# Side-chain substitutions in a minibinder against a DUF4279 protein

A lone tryptophan marks the site addressed here on the target, a DUF4279 domain-containing protein from Pseudomonadota. It lies on one of several strands carrying aromatic and charged side chains, bordered by largely polar loops.

Target sequence: MNTVNSRITPPNPNYETCLECRAKLLIYPGEMHPDEVSAILNIEPTQKNIIGDRKTNSLGRTREVKISGWFLSSEDFISSKDLRDHIDWIIAKLDPCQEGLKKLQNIPGVKMTLSCVWWSAVGHCGPVLWPEQMKALADLDLECAFDIYFFPEE

Starting minibinder, 66 residues: KRRKFRLSDNVVVIAYEADGGVILEFRYVDGDYLKTKEDRQLARDFVYNVEENGLKLDEDYDEVPD

The predicted pose of the binder on its target:
């Protein structure tokens, strides 16, 4: 019933051209502590960073966190190779929190984006969005960025 | 100019300027594309670091000869 005749790309959690993908809401709350973001949205993040903390990378180097961050990632909850499923998961998490999200967007210094990473199994291709994802993101006033990497077989 | 940074003994990230931005590629040291889930995890961790802390190649990684 919700299928529009002119659309070419049906839902498919197993697209062979995608090695993996995910959607991650990145909120950089400026001077606000990430726990305040959690309280305003009533959402626990999948990862948070607090400015001034120290982090050690996989090579043993330690540096100070210079920007606080509040991150909500689909990747441990959605395993689909269809980016639309990952975006829908983020939208569903934000749907009851629209007033809180708008409040954050109006606080000076708060920046946010929906970062979509898509890992191609071939030398081209990328994700498809349907109008429903685009409309929902527009209604939430969320910028959406696509970061696409290619890992073709020879 | 392209610069290489080590992610493991066999995996590098290559950074170079193109069209007003920085292009990032993940490769084996022999130039091939990453083939395993384990090696792609190194690329995933790199992307996480950029999201969390910005792109700070010299601060976070060791540069290697091109």
């Amino acid at each position: 019933m919700n299928t529009v005749n002119s659309r070419i790309t049906p839902p498919n959690p197993n697209y062979e051209t995608c090695l993996e993908c995910r959607a991650k809401l990145l909120i950089y709350p400026g001077e606000m502590h990430p726990d305040e973001v959690s309280a305003i949205l009533n959402i626990e993040p999948t990862q948070k960073n607090i400015i001034g903390d120290r982090k050690t990378n996989s090579l043993g180097r330690t540096r100070e966190v210079k920007i606080s961050g509040w991150f909500l990632s689909s990747e441990d909850f959605i395993s689909s190779k269809d980016l639309r499923d990952h975006i829908d998961w983020i939208i569903a998490k934000l749907d009851p929190c629209q007033e809180g999200l708008k409040k954050l967007q109006n606080i000076p210094g708060v920046k946010m984006t929906l970062s979509c990473v898509w890992w191609s199994a071939v030398g081209h291709c990328g994700p498809v969005l349907w109008p429903e994802q685009m409309k929902a993101l527009a209604d939430l006033d969320l910028e959406c960025a696509f970061d696409i990497y290619f890992f073709p077989e020879e | 100019k392209r610069r290489k940074f080590r992610l493991s003994d066999n995996v590098v990230v290559i950074a170079y300027e193109a069209d007003g931005g920085v292009i990032l590629e993940f490769r084996y040291v022999d130039g091939d594309y990453l083939k395993t889930k384990e090696d792609r995890q190194l690329a995933r961790d790199f992307v996480y670091n950029v999201e969390e802390n910005g792109l700070k190649l010299d601060e976070d990684y060791d540069e290697v000869p091109d």

All structures and outcomes are computed from models of the complex, not measured. Each trial alters the working design, the best binder so far, and is compared with it. Substitutions carry forward only where stated.

## Trial 1: Asp32

The binder takes isoleucine in place of Asp32, a loop residue near the like-charged target Glu154. Predicted affinity decreases. The variant cannot be placed reliably, and the contacts do not explain why removing an apparent repulsion should hurt.

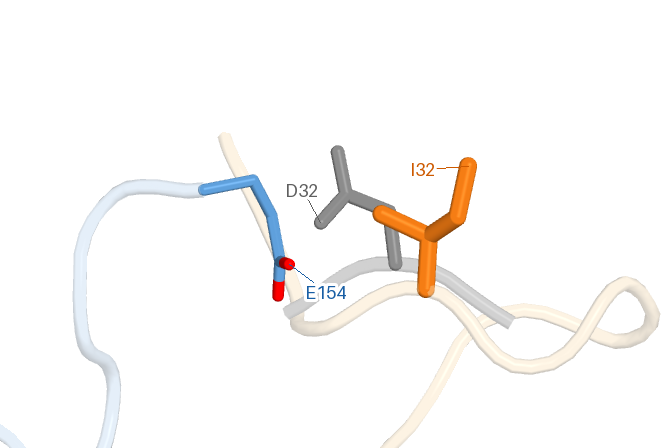
Isoleucine (orange) in place of Asp32 (gray), with target Glu154 (blue). Each close-up shows one of several predicted models, with close polar atoms joined by dashes; some don't hold up in repeat predictions, and the text doesn't count them.

## Trial 2: Glu51 and Glu59

This trial puts tryptophan in place of Glu51 and serine in place of Glu59. From the binder's helix, Glu51 forms salt bridges with target Arg22 and Lys24, touches Leu26 and makes a backbone hydrogen bond with Tyr28. Loop residue Glu59 pairs with target Arg63.

The variant scores far below the working design. No dependable binding mode emerges, plausibly because both charges are gone.

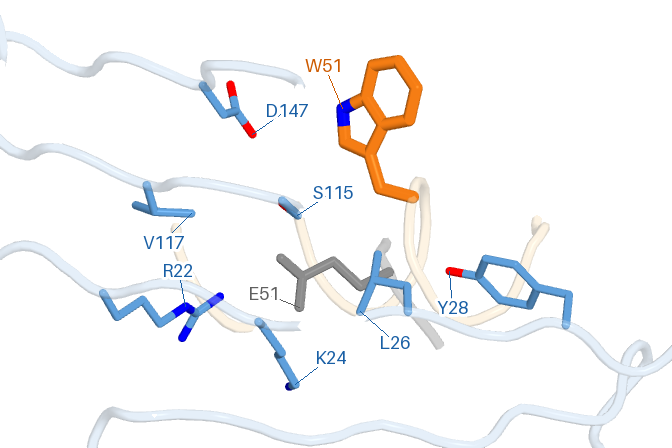
Tryptophan in place of Glu51, with target Arg22, Lys24, Leu26 and Tyr28.

## Trial 3: Tyr48

Arginine stands in place of Tyr48, a helix residue hydrogen-bonded to target Glu75. The substitution is predicted to be neutral. Arg48 only grazes target Lys24, and binder Glu59 loses its salt bridge, so neither original interaction seems essential.

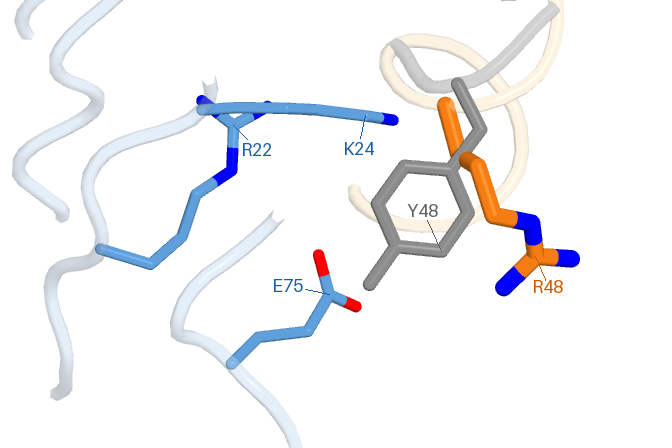
Arginine in place of Tyr48, with target Arg22, Lys24 and Glu75.

## Trial 4: Arg44

The helix receives tyrosine in place of Arg44, which lies against target Trp119 and forms a salt bridge with Glu20. This is expected to reduce affinity. The new geometry is uncertain, but an uncharged ring cannot replace the salt bridge, a likely cost.

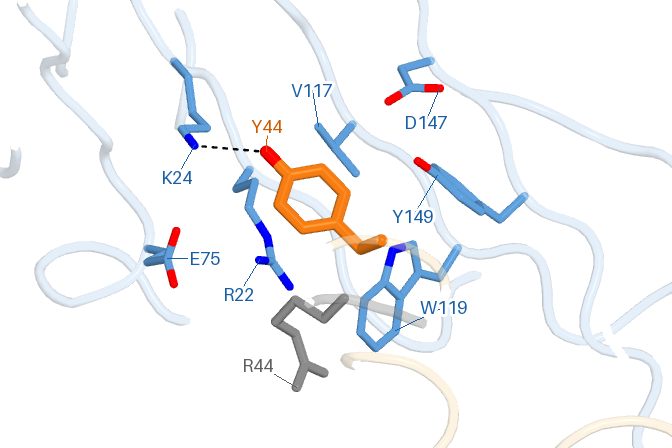
Tyrosine in place of Arg44, with target Arg22, Trp119 and Tyr149.

## Trial 5: Glu51

Glutamine goes in place of Glu51, the partner of target Arg22 and Lys24. The variant is inferior by the score and has no trustworthy placement. Because glutamine keeps roughly the shape of glutamate, the result points to the negative charge as important.

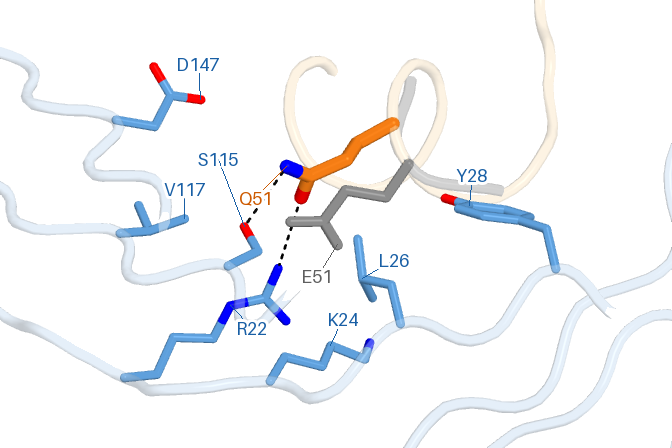
Glutamine in place of Glu51, with target Arg22, Lys24 and Tyr28.

## Trial 6: Leu34 and Arg44

Phenylalanine in place of Leu34, a loop residue touching target Phe151, accompanies methionine in place of Arg44, which contacts target Glu20 and Trp119. Predicted affinity decreases, and the complex is poorly defined. Methionine cannot form a salt bridge, though either substitution could be responsible.

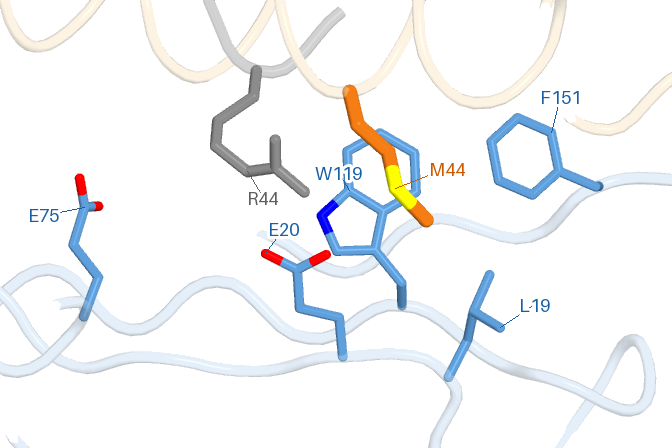
Methionine in place of Arg44, with target Glu20 and Trp119.

## Trial 7: Phe26 and Arg40

The binder carries leucine in place of Phe26, on its third strand, and tyrosine in place of Arg40, on its helix. Phe26 rests against target Tyr149 and Phe151, and Arg40 against target Leu19 and Phe151.

The pair is predicted to be deleterious. Disturbed packing around Phe151 is possible, but there is no reliable structure to show it.

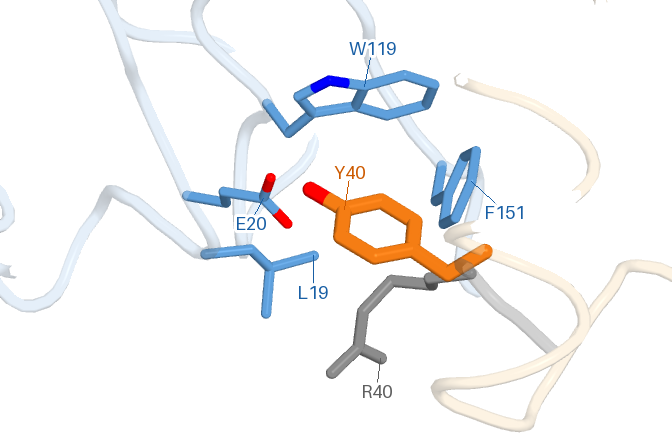
Tyrosine in place of Arg40, with target Leu19 and Phe151.

## Trial 8: Arg40 and Glu51

Proline in place of Arg40, beside target Leu19 and Phe151, is combined with aspartate in place of Glu51, beside target Arg22 and Lys24. Predicted affinity decreases sharply, with no clear binding mode. Proline may distort the helix, and aspartate may be too short to reach both basic partners.

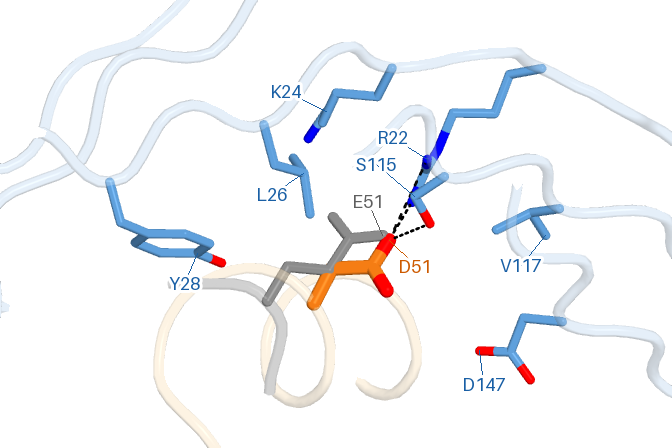
Aspartate in place of Glu51, with target Arg22 and Lys24.

## Trial 9: Arg40

The sole substitution is tryptophan in place of Arg40, the neighbor of target Leu19 and Phe151. It scores below the working design. Although the new contacts are uncertain, this surface may accommodate a flexible chain better than a rigid ring.

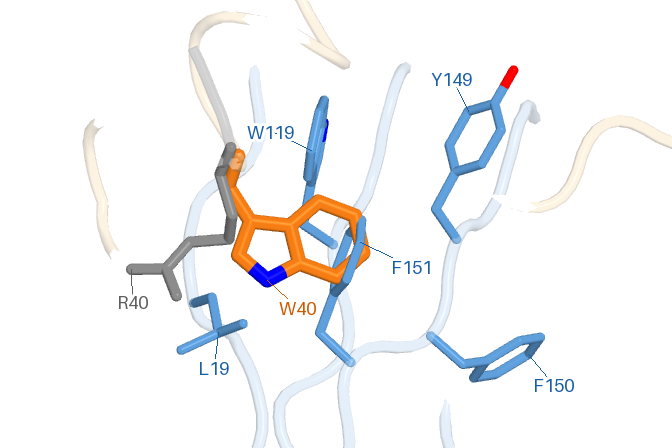
Tryptophan in place of Arg40, laid onto the earlier design's pose, with target Leu19, Trp119 and Phe151.

## Trial 10: Gly21

The third strand receives arginine in place of Gly21, which has no consistent target contact. Predicted affinity increases greatly, and the variant becomes the working design.

Arg21 forms a salt bridge with target Asp147 and a hydrogen bond to the backbone of Phe146, probably adding an anchor where glycine offers no side chain. Elsewhere, binder Leu55 meets target Tyr28, while binder Asn53 and Lys56 lose contacts with target Arg63.

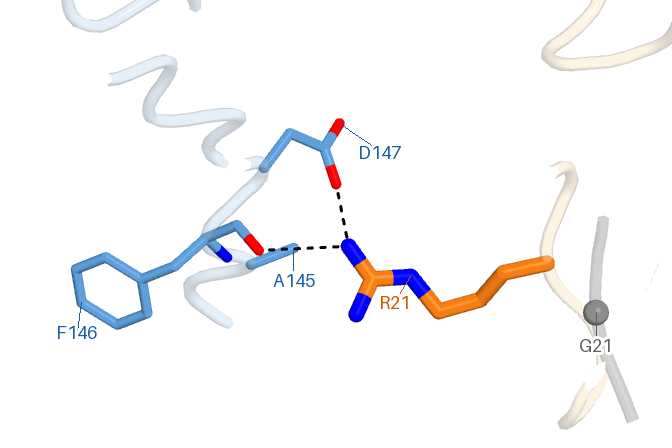
Arginine in place of Gly21, the old binder laid onto the new pose, with target Phe146 and Asp147.

## Trial 11: Asp60

Glutamate stands in place of Asp60, a loop residue that now touches target Arg61 and shares a backbone hydrogen bond with it. Predicted affinity is essentially unchanged. Glu60 leans on target Arg63 instead, apparently an even exchange.

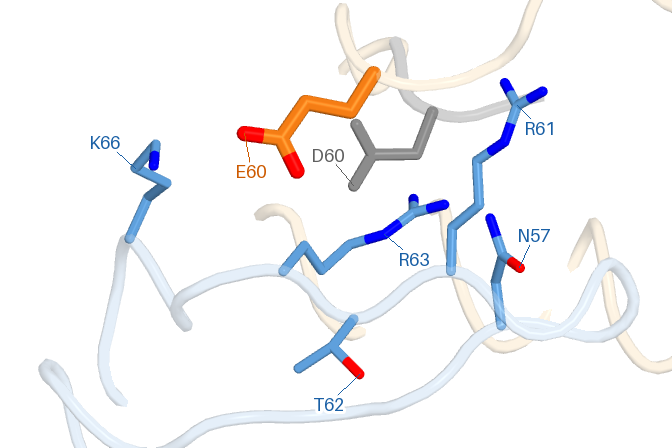
Glutamate in place of Asp60, with target Arg61 and Arg63.

## Trial 12: Arg44 and Glu59

This trial puts lysine in place of Arg44, the partner of target Glu20 and Trp119, and valine in place of Glu59, now without a persistent contact. The variant is superior by the score, and both substitutions carry forward.

Lys44 preserves the salt bridge and packing, Val59 merely brushes target Arg63, and binder Asp60 shifts its backbone hydrogen bond from target Arg61 to Asn57. Neither substitution can be credited alone.

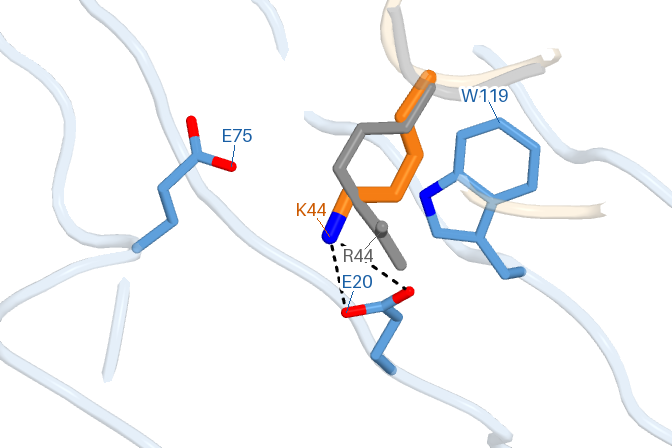
Lysine in place of Arg44, with target Glu20 and Trp119.

## Trial 13: Asp60

The binder takes tryptophan in place of Asp60, currently contacting target Asn57 and Arg63. The change is predicted to be neutral. Trp60 keeps the backbone hydrogen bond and spreads over target Lys55, Asn57 and Arg63, suggesting that extra packing on this polar surface adds little.

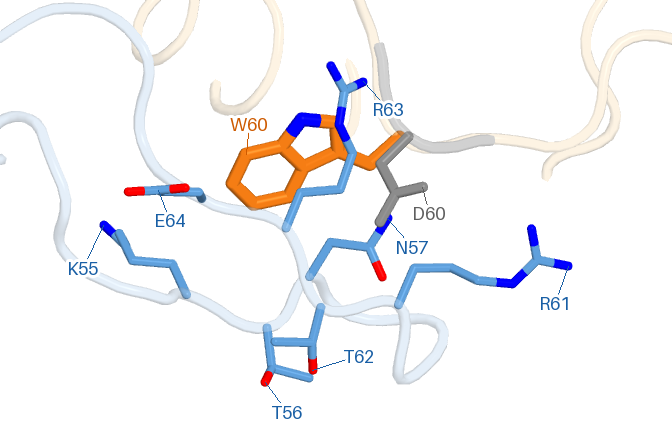
Tryptophan in place of Asp60, with target Lys55, Asn57 and Arg63.

## Trial 14: Asn49

Glutamate goes in place of Asn49, a helix residue with no regular target partner. This is expected to enhance affinity and enters the working design. Glu49 hydrogen-bonds to target Asn57 and forms a salt bridge with Arg63, so its charge probably complements this basic region.

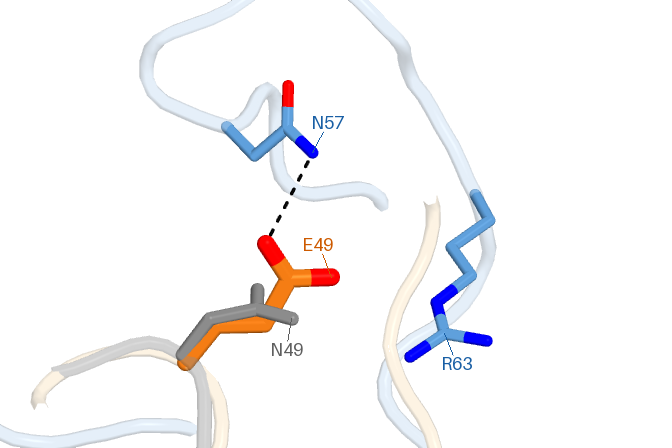
Glutamate in place of Asn49, with target Asn57 and Arg63.

## Trial 15: Arg21

The binder carries asparagine in place of Arg21, which engages target Asp147 and the Phe146 backbone. Predicted affinity decreases. Short and uncharged, Asn21 keeps neither interaction, supporting the inference that this position needs reach and positive charge.

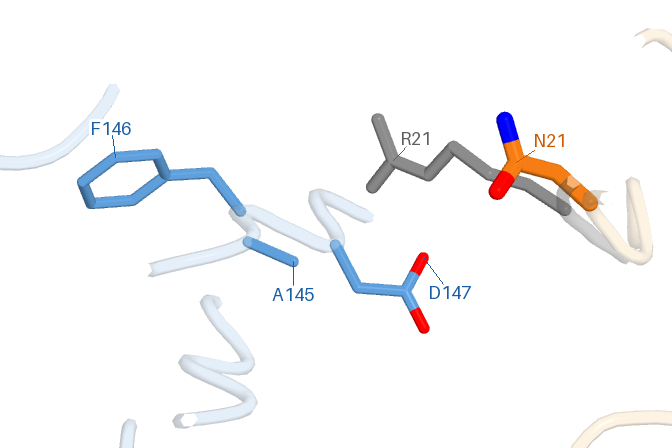
Asparagine in place of Arg21, with target Phe146 and Asp147.

## Trial 16: Tyr48 and Glu51

Proline in place of Tyr48, the partner of target Glu75, accompanies histidine in place of Glu51, the partner of target Arg22 and Lys24. The pair is predicted to be strongly deleterious.

Pro48 makes no lasting contact, while His51 hydrogen-bonds to target Arg22, Ser115 and Asp147 but lacks the salt bridges. Lost charge and a strained helix may both contribute.

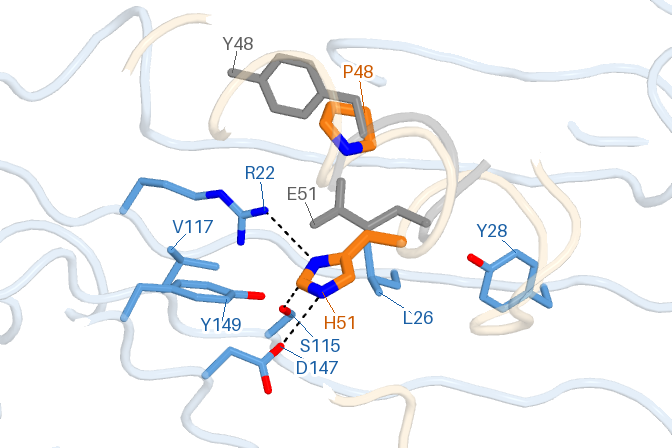
Histidine in place of Glu51 and proline in place of Tyr48, with target Arg22, Ser115 and Asp147.

## Trial 17: Leu34

Tyrosine stands in place of Leu34, which nestles against target Phe151. The variant scores below the working design. Tyr34 leaves Phe151 and only skims target Glu154, while binder Tyr33 loses target Pro152. The larger, more polar side chain probably fits this patch poorly.

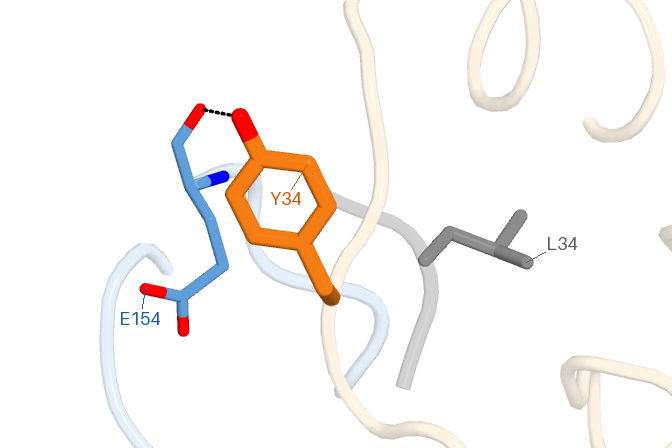
Tyrosine in place of Leu34, the old binder laid onto the new pose, with target Glu154.

## Trial 18: Leu34 and Glu51

Isoleucine in place of Leu34, beside target Phe151, is combined with glycine in place of Glu51, beside target Arg22 and Lys24. Predicted affinity decreases steeply, and the binder's placement is unresolved. Glycine removes the carboxylate and may loosen the helix, although isoleucine's share is unknown.

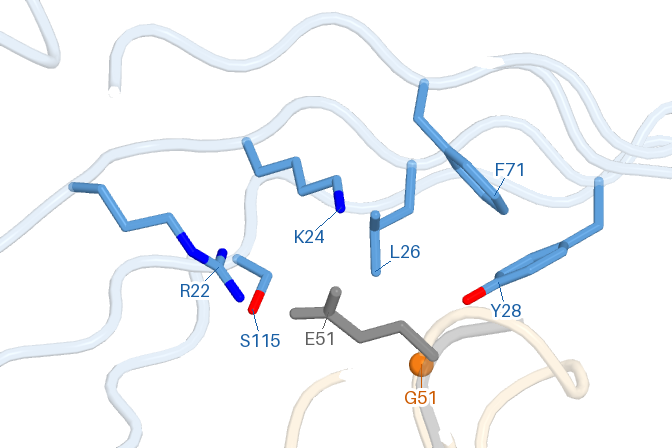
Glycine in place of Glu51, with target Arg22, Lys24 and Leu26.

## What the target wants from a binder

The best design comes from trial 14 and scores far above the start. It has arginine in place of Gly21, lysine in place of Arg44, glutamate in place of Asn49 and valine in place of Glu59.

Final sequence: KRRKFRLSDNVVVIAYEADGRVILEFRYVDGDYLKTKEDRQLAKDFVYEVEENGLKLDVDYDEVPD

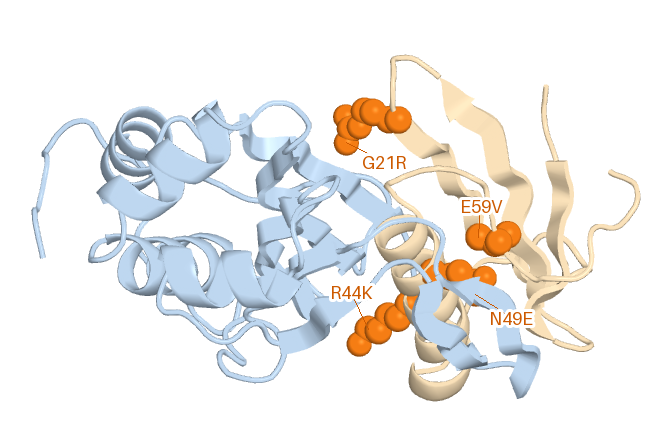
The whole final complex, with the target pale blue, the binder pale orange and side chains that differ from the start as orange spheres.

The predictions favor long, charged side chains matched to the target's charges. On the binder, these are arginine at 21 for target Asp147, glutamate at 51 for target Arg22 and Lys24, glutamate at 49 for target Asn57 and Arg63, and lysine or arginine at 44 for target Glu20 and Trp119. Around target Phe151, they favor keeping binder Leu34, Arg40 and, less certainly, Phe26. Binder position 60 tolerates glutamate or tryptophan, and position 48 tolerates arginine.

The predictions disfavor neutralizing binder Glu51, placing aromatic rings at 34, 40 or 44, and using asparagine at 21 or isoleucine at 32. Proline and glycine in the helix also look unfavorable, though they appear only alongside other substitutions.